A lysine on a helix of our target, a Uma2 family endonuclease from Chloroflexota, is held three ways by the starting nanobody: by two salt bridges and a backbone hydrogen bond.

Target sequence: MTVLEQVYTAEGLWALSHNPENYLRRFELSEGMLIEMSPASFKHGRDALKLGWFITGFVTEHKLGETTAAETGYILFKNLDGKDTVRAPDVGFISAARIPKEGLPEGYFPGAPDFAVEVISPTDQADEVQLKVMQYLKYGTRLIWLVYRKSQTVVVHTPTGSKTFDIDDILDGGDVLPGFKLAVRDIFA

Starting nanobody: EVQLVESGGGLVQPGGSLRLSCAASGFTFSDANLSWVRQAPGKGLEWIGEIGVGDITDYNPSLKSLVTISRDNSKNTLYLQMNSLRAEDTATYYCTAFFWDYDGDFESMYYWGQGTTVTVSS

Co-folded model of the target and the binder:
């Protein structure tokens, strides 16, 4: 029923997600299209939390900004026709320079994260993953890690291209997290 | 103050090419998502495409083979290259800019130019 599908704004997503009937449900938006997320598998949650731990530790030690866990909404784009895009990466990072003097926002973050980590499940559709990567980059994300447990690889995307890292490689935070290094092996250990 | 000024429109023959420009000021140009939209006489708005941070482009699938969007951050100028023009490409062409106002109250900012008219006619 694609003709009859409801288009959502970021505000509509917030209202839907905070309706008591839906408080256990999790959603994203891709150009106004509602995407419901399934509960994560144990391995997915483990990997996401471990990545969050490594990244948050470095960010906190070096006072680089703020990190977020899964289910945190980032408003990538608010379209005039209401076809908004809101994504919730498994780990998000906003640099300190982008945090307003007034403090952290009460709702979704207005803008793309500087760095996003997505832990990819075997059931994720390749075209949808590629679309998500393009949306992050187009709206200002500078570094993306796609983490694949089955192949024990990480695909790193930046605006200039992508590269696949295997179990023997070391990931680099680049200009986004200067000096941050993480062995791919340590994610899966 | 934010300004977007389109130029380069005019009369062009079928099969011809045209490059439109959009001069921008009043915001950090390289941080914005910039787009082109057109409106043919008596029709609704049609999104042509956009160029985001890092020059990541995205196009209307029906126009992708006919158009190229680029920008020059040193000149604060957005471009639309159109090729193989047809009578149906006759429209007013607008540029838009989207960005976040982090210095204010976290509002999304969305601006339009006044448009430039392209007429494709023999």
């Amino acid at each position: 029923m694609t003709v009859l599908e409801q288009v959502y704004t970021a505000e509509g997503l917030w209202a839907l997600s905070h309706n008591p009937e839906n408080y256990l449900r999790r959603f994203e938006l891709s150009e106004g299209m509602l995407i419901e997320m399934s509960p994560a598998s144990f391995k997915h949650g483990r990997d996401a939390l471990k990545l969050g731990w490594f990244i948050t530790g470095f960010v906190t030690e070096h006072k680089l900004g703020e990190t977020t866990a899964a289910e945190t909404g980032y408003i990538l784009f608010k379209n005039l026709d209401g076809k908004d895009t809101v994504r919730a990466p498994d780990v998000g990072f906003i640099s300190a320079a982008r945090i307003p003097k007034e403090g952290l926002p009460e709702g979704y973050f207005p803008g793309a994260p500087d760095f996003a980590v997505e832990v990819i499940s075997p059931t994720d559709q390749a075209d949808e993953v590629q679309l998500k990567v393009m949306q992050y980059l187009k709206y200002g994300t500078r570094l993306i890690w796609l983490v694949y447990r089955k192949s024990q690889t990480v695909v790193v995307h930046t605006p200039t291209g992508s590269k696949t890292f295997d179990i023997d490689d070391i990931l680099d935070g680049g200009d986004v997290l200067p000096g941050f290094k993480l062995a791919v092996r340590d994610i899966f250990a | 103050e934010v300004q977007l000024v389109e130029s380069g429109g005019g009369l062009v023959q079928p099969g011809g090419s045209l490059r439109l420009s959009c001069a921008a000021s009043g915001f950090t140009f390289s941080d914005a998502n910039l787009s082109w939209v057109r409106q043919a006489p008596g029709k609704g708005l049609e999104w042509i495409g956009e160029i985001g941070v890092g020059d990541i482009t995205d196009y209307n699938p029906s126009l992708k083979s006919l158009v190229t969007i680029s920008r020059d951050n040193s000149k604060n100028t957005l471009y639309l290259q159109m090729n193989s023009l047809r009578a149906e490409d006759t429209a007013t062409y607008y540029c838009t800019a989207f960005f976040w106002d982090y210095d204010g109250d976290f509002e999304s900012m969305y601006y339009w130019g006044q448009g430039t008219t392209v007429t494709v006619s023999s």

That lysine is K138, numbering each chain sequentially rather than by an antibody scheme. The binder's CDR2 loop meets it, while CDR3 lies across the target's F77, K78, P100 and P110. All structures and outcomes here are computed rather than measured, and real binding may differ.

## Valine at 56

Would you call I56V beneficial, detrimental or neutral? Neutral, by prediction. In CDR2, isoleucine and valine both rest against the target's L137 and K138, so the extra carbon seems dispensable. We keep the starting design.

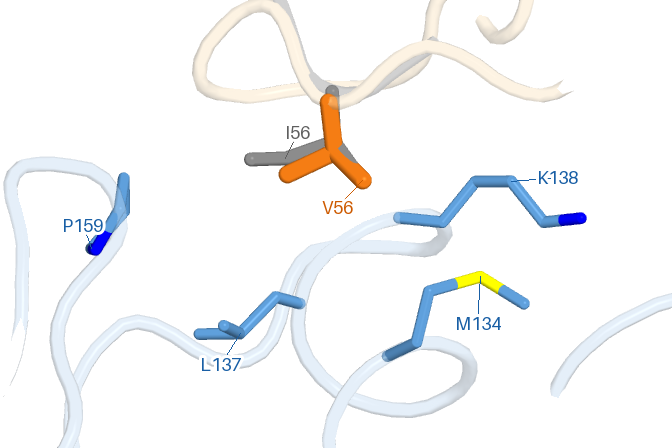
I56V, with the old side chain gray, the new one orange and the target's M134, L137, K138 and P159 blue. Throughout, dashed lines are the polar contacts of just the one model drawn; the description keeps to bonds found in a majority of the models.

## Asparagine at 54

Does binding go down after G54N? No, it is predicted to go up. This CDR2 glycine only grazes the target's P159. Asparagine settles against that proline and hydrogen-bonds to the target's backbone at L137 and T141, which plausibly anchors the loop. The binder's I56 also reaches the target's M134, and its F106 the target's E102. This mutant becomes the best design so far.

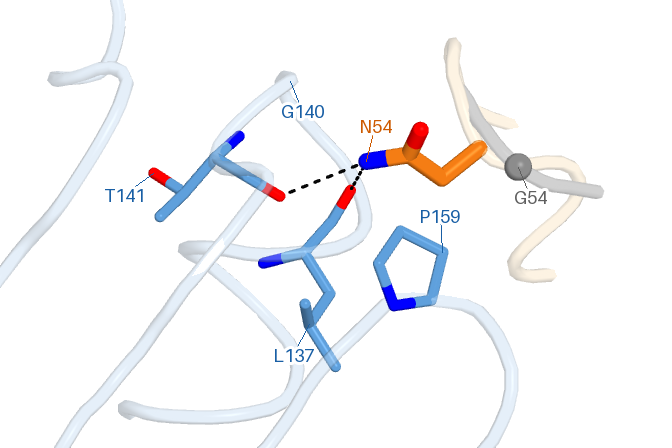
G54N beside the target's L137, G140, T141 and P159.

## Glutamine at 106, methionine at 110

How does F106Q with Y110M compare with the best design so far? It probably underperforms, by a wide margin. In CDR3, glutamine keeps the target's P100 and hydrogen-bonds to its E102, but loses its P110. Methionine gives up tyrosine's contact with the target's L80. Either lost ring could be responsible, and we keep neither edit.

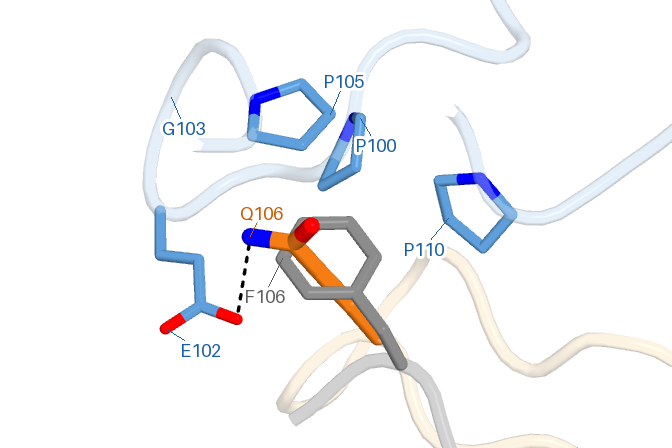
F106Q near the target's P100, E102 and P110.

## Valine at 56, alongside N54

With N54 in the binder, which way does I56V push binding? Nowhere much, the prediction says. Valine preserves isoleucine's contacts with the target's M134, L137 and K138, so again the shorter side chain appears sufficient. The edit is not carried forward.

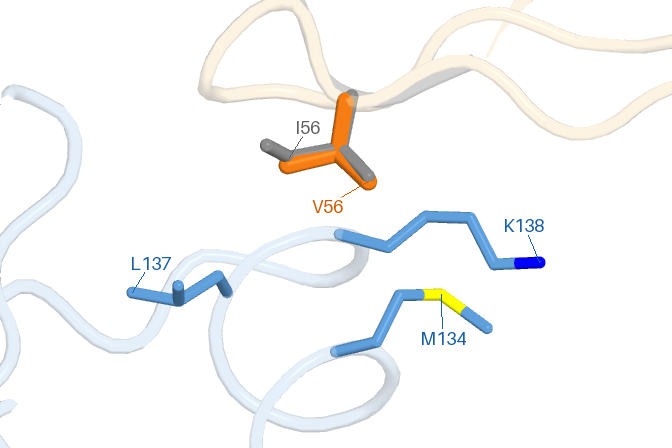
I56V with the target's M134, L137 and K138.

## Valine at 106, lysine at 110

Is F106V with Y110K helpful, harmful or neutral? Harmful, as modelled. Valine still meets the target's P100 and P110 but not its E102, which now has the binder's like-charged D105 close by. Lysine hardly reaches the target's L80, where tyrosine rests. Poorer packing and repulsion may both contribute, and the pair is dropped.

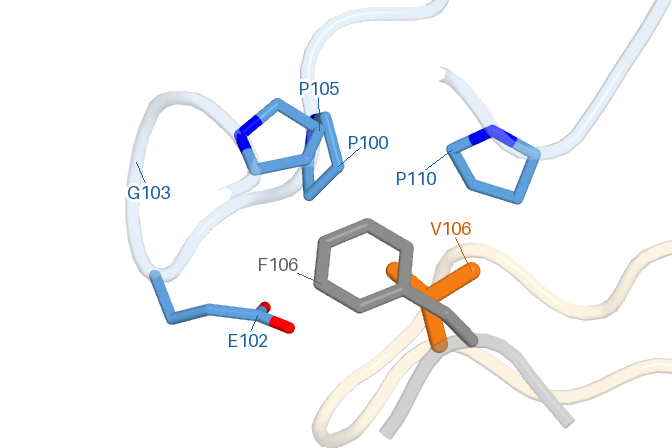
F106V near the target's P100, E102 and P110.

## Aspartate at 33

Does N33D lower binding? Yes, predicted binding falls sharply. This CDR1 asparagine lies against the target's Y139. The mutant cannot be placed reliably on the target, so we have no new contacts to read. One possibility is that a charge is costly to bury beside an aromatic ring. Asparagine stays.

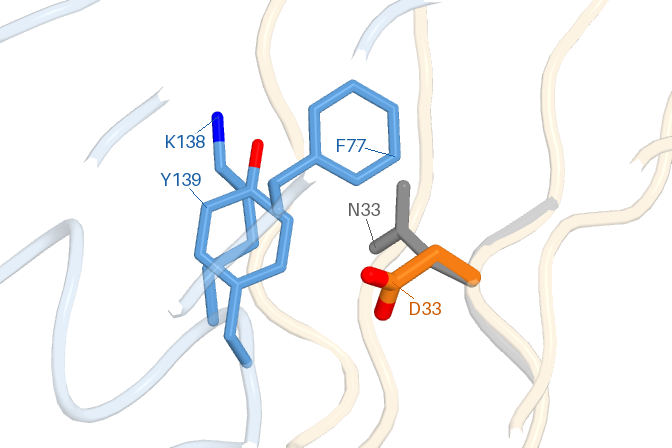
N33D, laid onto the earlier design's pose, with the target's F77, K138 and Y139.

## Leucine at 108

How does S108L measure up against the best design so far? It probably falls far short. The small CDR3 serine sits against the target's K78, and with leucine the prediction finds no trustworthy arrangement. Crowding is a reasonable guess, though no contacts establish it. We retain serine.

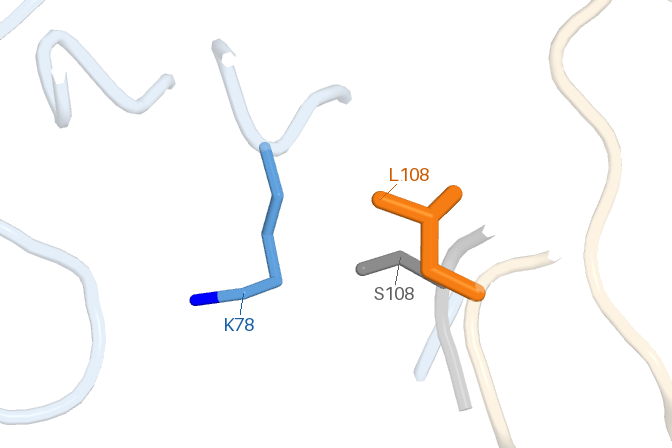
S108L beside the target's K78.

## Threonine at 102

In which direction does Y102T move binding? Steeply downward, by prediction. This CDR3 tyrosine hydrogen-bonds to the target's R98 and to the backbone of its P110, while also lying against that proline. Threonine, presumably too short, makes no lasting contact. Contacts elsewhere with the target's M134 and E102 vanish too, and we keep tyrosine.

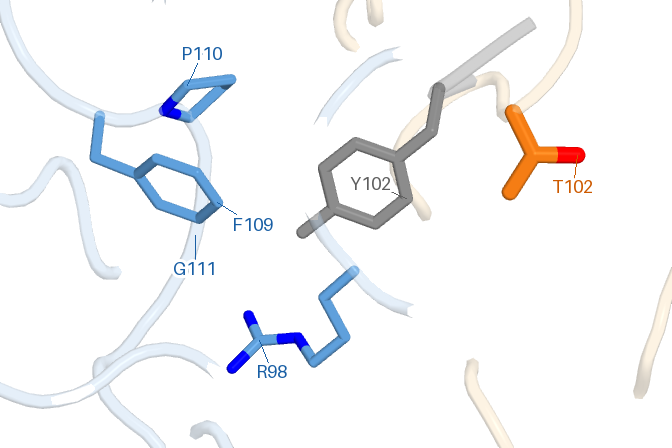
Y102T among the target's R98, F109, P110 and G111.

## Leucine at 33

Is N33L a gain, a loss or neither? Neither, as computed. Leucine keeps asparagine's contact with the target's Y139 and adds its F77. However, the binder's E50 loses its hydrogen bond to that tyrosine, and the binder's F106 parts from the target's E102. These changes may cancel, and the best design so far stands.

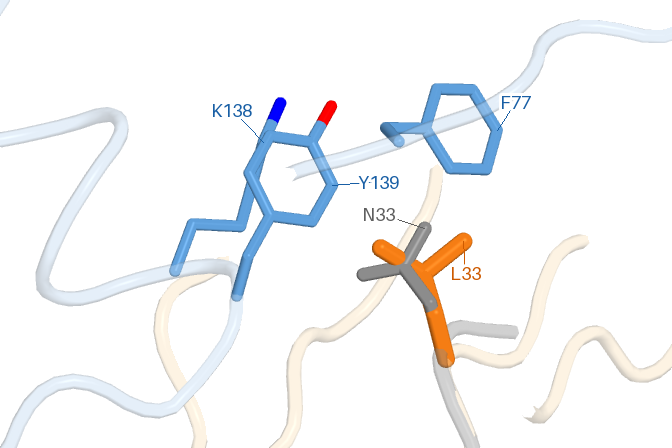
N33L with the target's F77, K138 and Y139.

## Glutamate at 98

Does binding weaken with F98E? Yes, it is expected to weaken greatly. This CDR3 phenylalanine covers the target's F77 and K78. You might expect glutamate to pair with that lysine, but it retains only the F77 contact. The site seems to favor a nonpolar ring over an opposite charge, so phenylalanine remains.

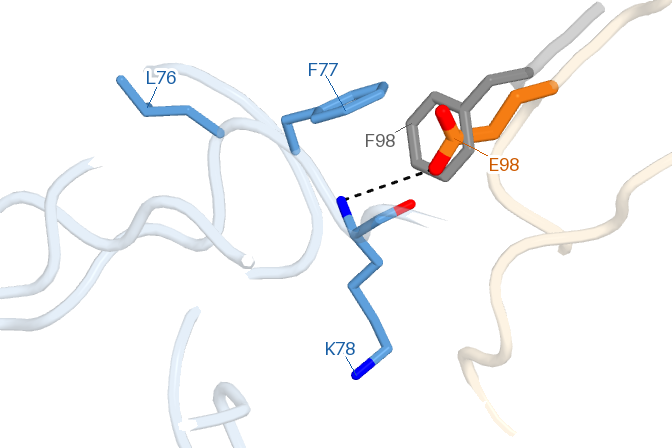
F98E near the target's L76, F77 and K78.

## Tyrosine at 98, leucine at 106

How would you rate F98Y with F106L against the best design so far? It probably does much worse. Tyrosine keeps the target's F77 and K78 and adds a hydrogen bond to that lysine's backbone. Leucine keeps the target's P100 and E102 but loses its P110. Such modest changes do not explain so large a drop, and we cannot single out either edit. Both are set aside.

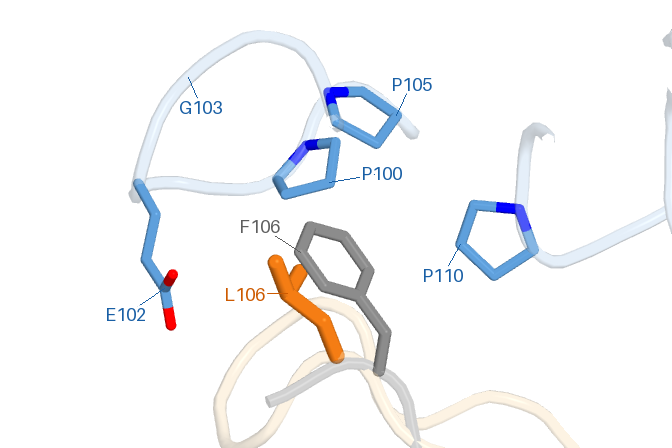
F106L near the target's P100, E102 and P110.

## Glycine at 106

Which way does F106G push binding? Upward, in the prediction. Glycine surrenders nearly all of phenylalanine's contact with the target's P100, E102 and P110. But look at the rest of CDR3: the binder's Y102 and G104 gain backbone-to-backbone hydrogen bonds with the target's K101, and Y102 now presses against the target's R98. Less bulk or more flexibility may let the loop settle closer. We carry F106G forward with G54N.

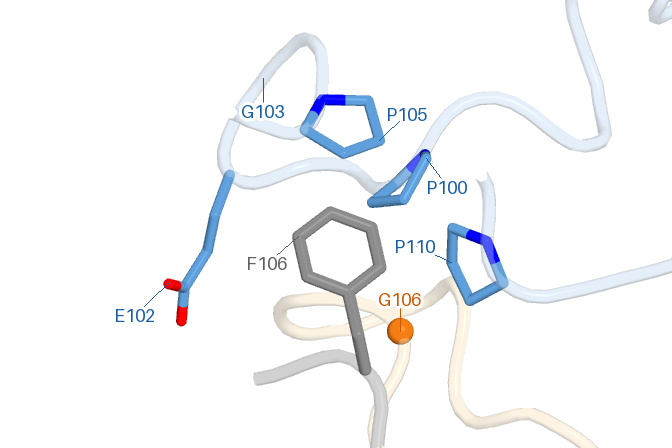
F106G near the target's P100, E102 and P110.

## Leucine at 33, serine at 56

Is N33L with I56S beneficial, detrimental or neutral? Beneficial, as modelled. Leucine adds the target's K138 to the F77 and Y139 that asparagine now touches, while serine largely lets go of the target's L137 and K138. The binder's Y110 gains a hydrogen bond to the target's K78 backbone, but the binder's E50 and N54 lose hydrogen bonds.

This mixed exchange does not clearly explain the gain. N33L alone is neutral in an earlier background and I56S is never tried alone, so the credit goes to the pair. Both join the best design so far.

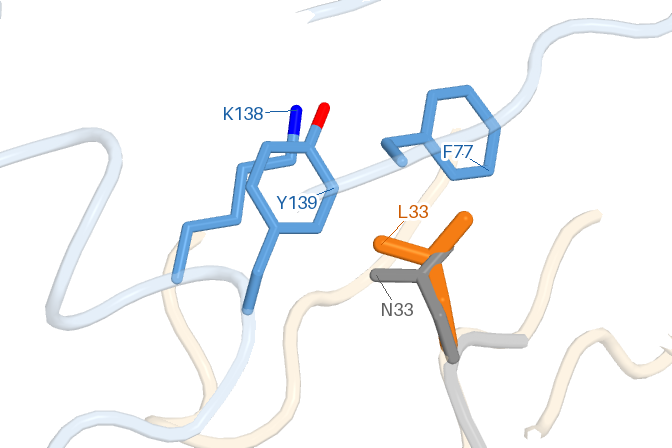
N33L beside the target's F77, K138 and Y139.

## Glycine at 103

Does binding drop after D103G? No, it is predicted to stay level. Aspartate and glycine alike merely brush the target's K101, suggesting that this CDR3 side chain contributes little. We leave aspartate in place.

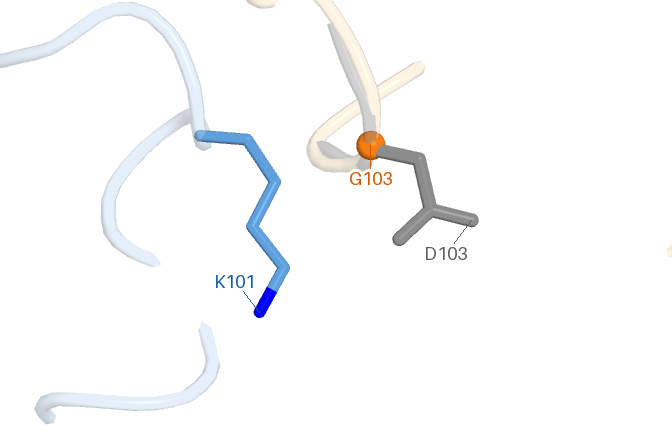
D103G beside the target's K101.

## Histidine at 104

How does G104H fare against the best design so far? It probably matches it. Glycine's backbone hydrogen bonds to the target's K101 and E102 disappear, and histidine only skims the latter. Its neighbours may compensate: the binder's D103 now leans on that lysine, and its D105 gains a backbone hydrogen bond with that glutamate. Glycine stays.

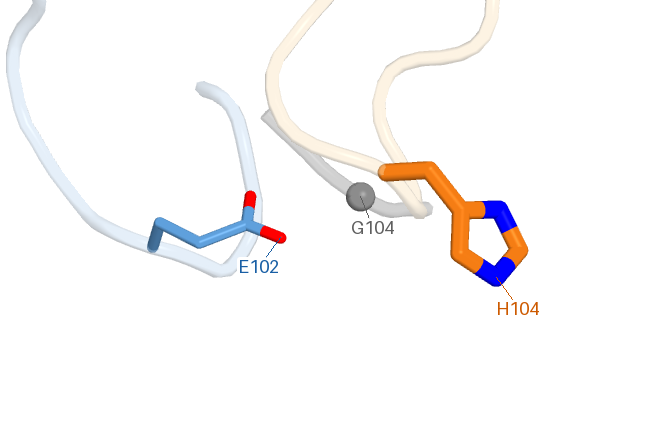
G104H beside the target's E102.

## Valine at 106

Where does G106V send binding? Far downward, by prediction. Valine makes contact with the target's P100 and P110, which glycine scarcely reaches. Yet the binder's G104 loses its backbone hydrogen bonds to the target's K101 and E102, and the binder's D105 leaves that glutamate. The side chain seems to prop the loop away, and we keep glycine.

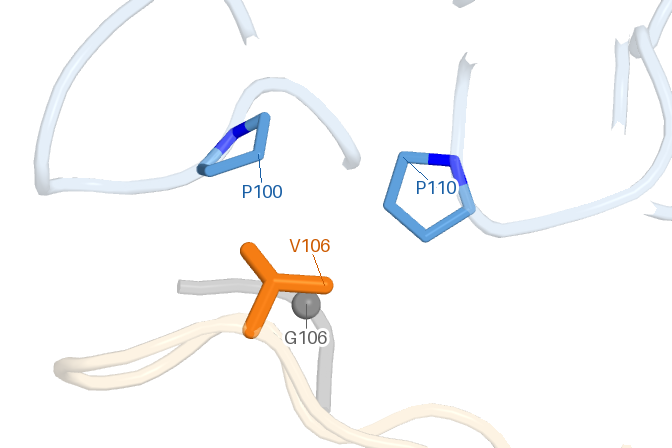
G106V with the target's P100 and P110.

## What does this target want?

The best design overall carries N33L, G54N, I56S and F106G. It has a confidently modelled interface and is predicted to bind far better than the start.

Its sequence: EVQLVESGGGLVQPGGSLRLSCAASGFTFSDALLSWVRQAPGKGLEWIGEIGVNDSTDYNPSLKSLVTISRDNSKNTLYLQMNSLRAEDTATYYCTAFFWDYDGDGESMYYWGQGTTVTVSS

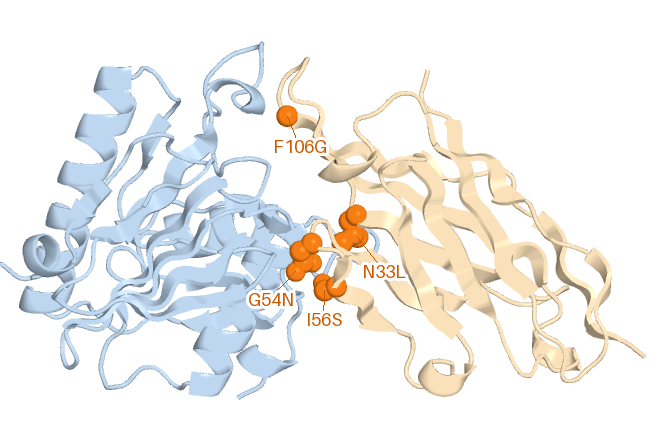
The final complex, with the target pale blue, the binder pale orange and side chains that differ from the start as orange spheres.

Around the target's K138, the predictions favor a design with acidic E50 and D58 for salt bridges and V53 for a backbone hydrogen bond, though none of these is varied. Nearby in the binder, they prefer asparagine to glycine at 54, and favor leucine at 33 when paired with serine at 56.

In CDR3, they favor aromatic rings: F98 against the target's F77 and K78, and Y102 against its R98 and P110. The binder's W100 and Y110 also carry contacts, although neither is tested alone. At binder position 106 they favor glycine, apparently because it lets the two backbones pair, while the edits tried at 103 and 104 are tolerated.

What should you avoid in the binder? The predictions argue against acidic residues at 33 or 98, leucine in place of the small S108, threonine in place of Y102, and valine in place of G106.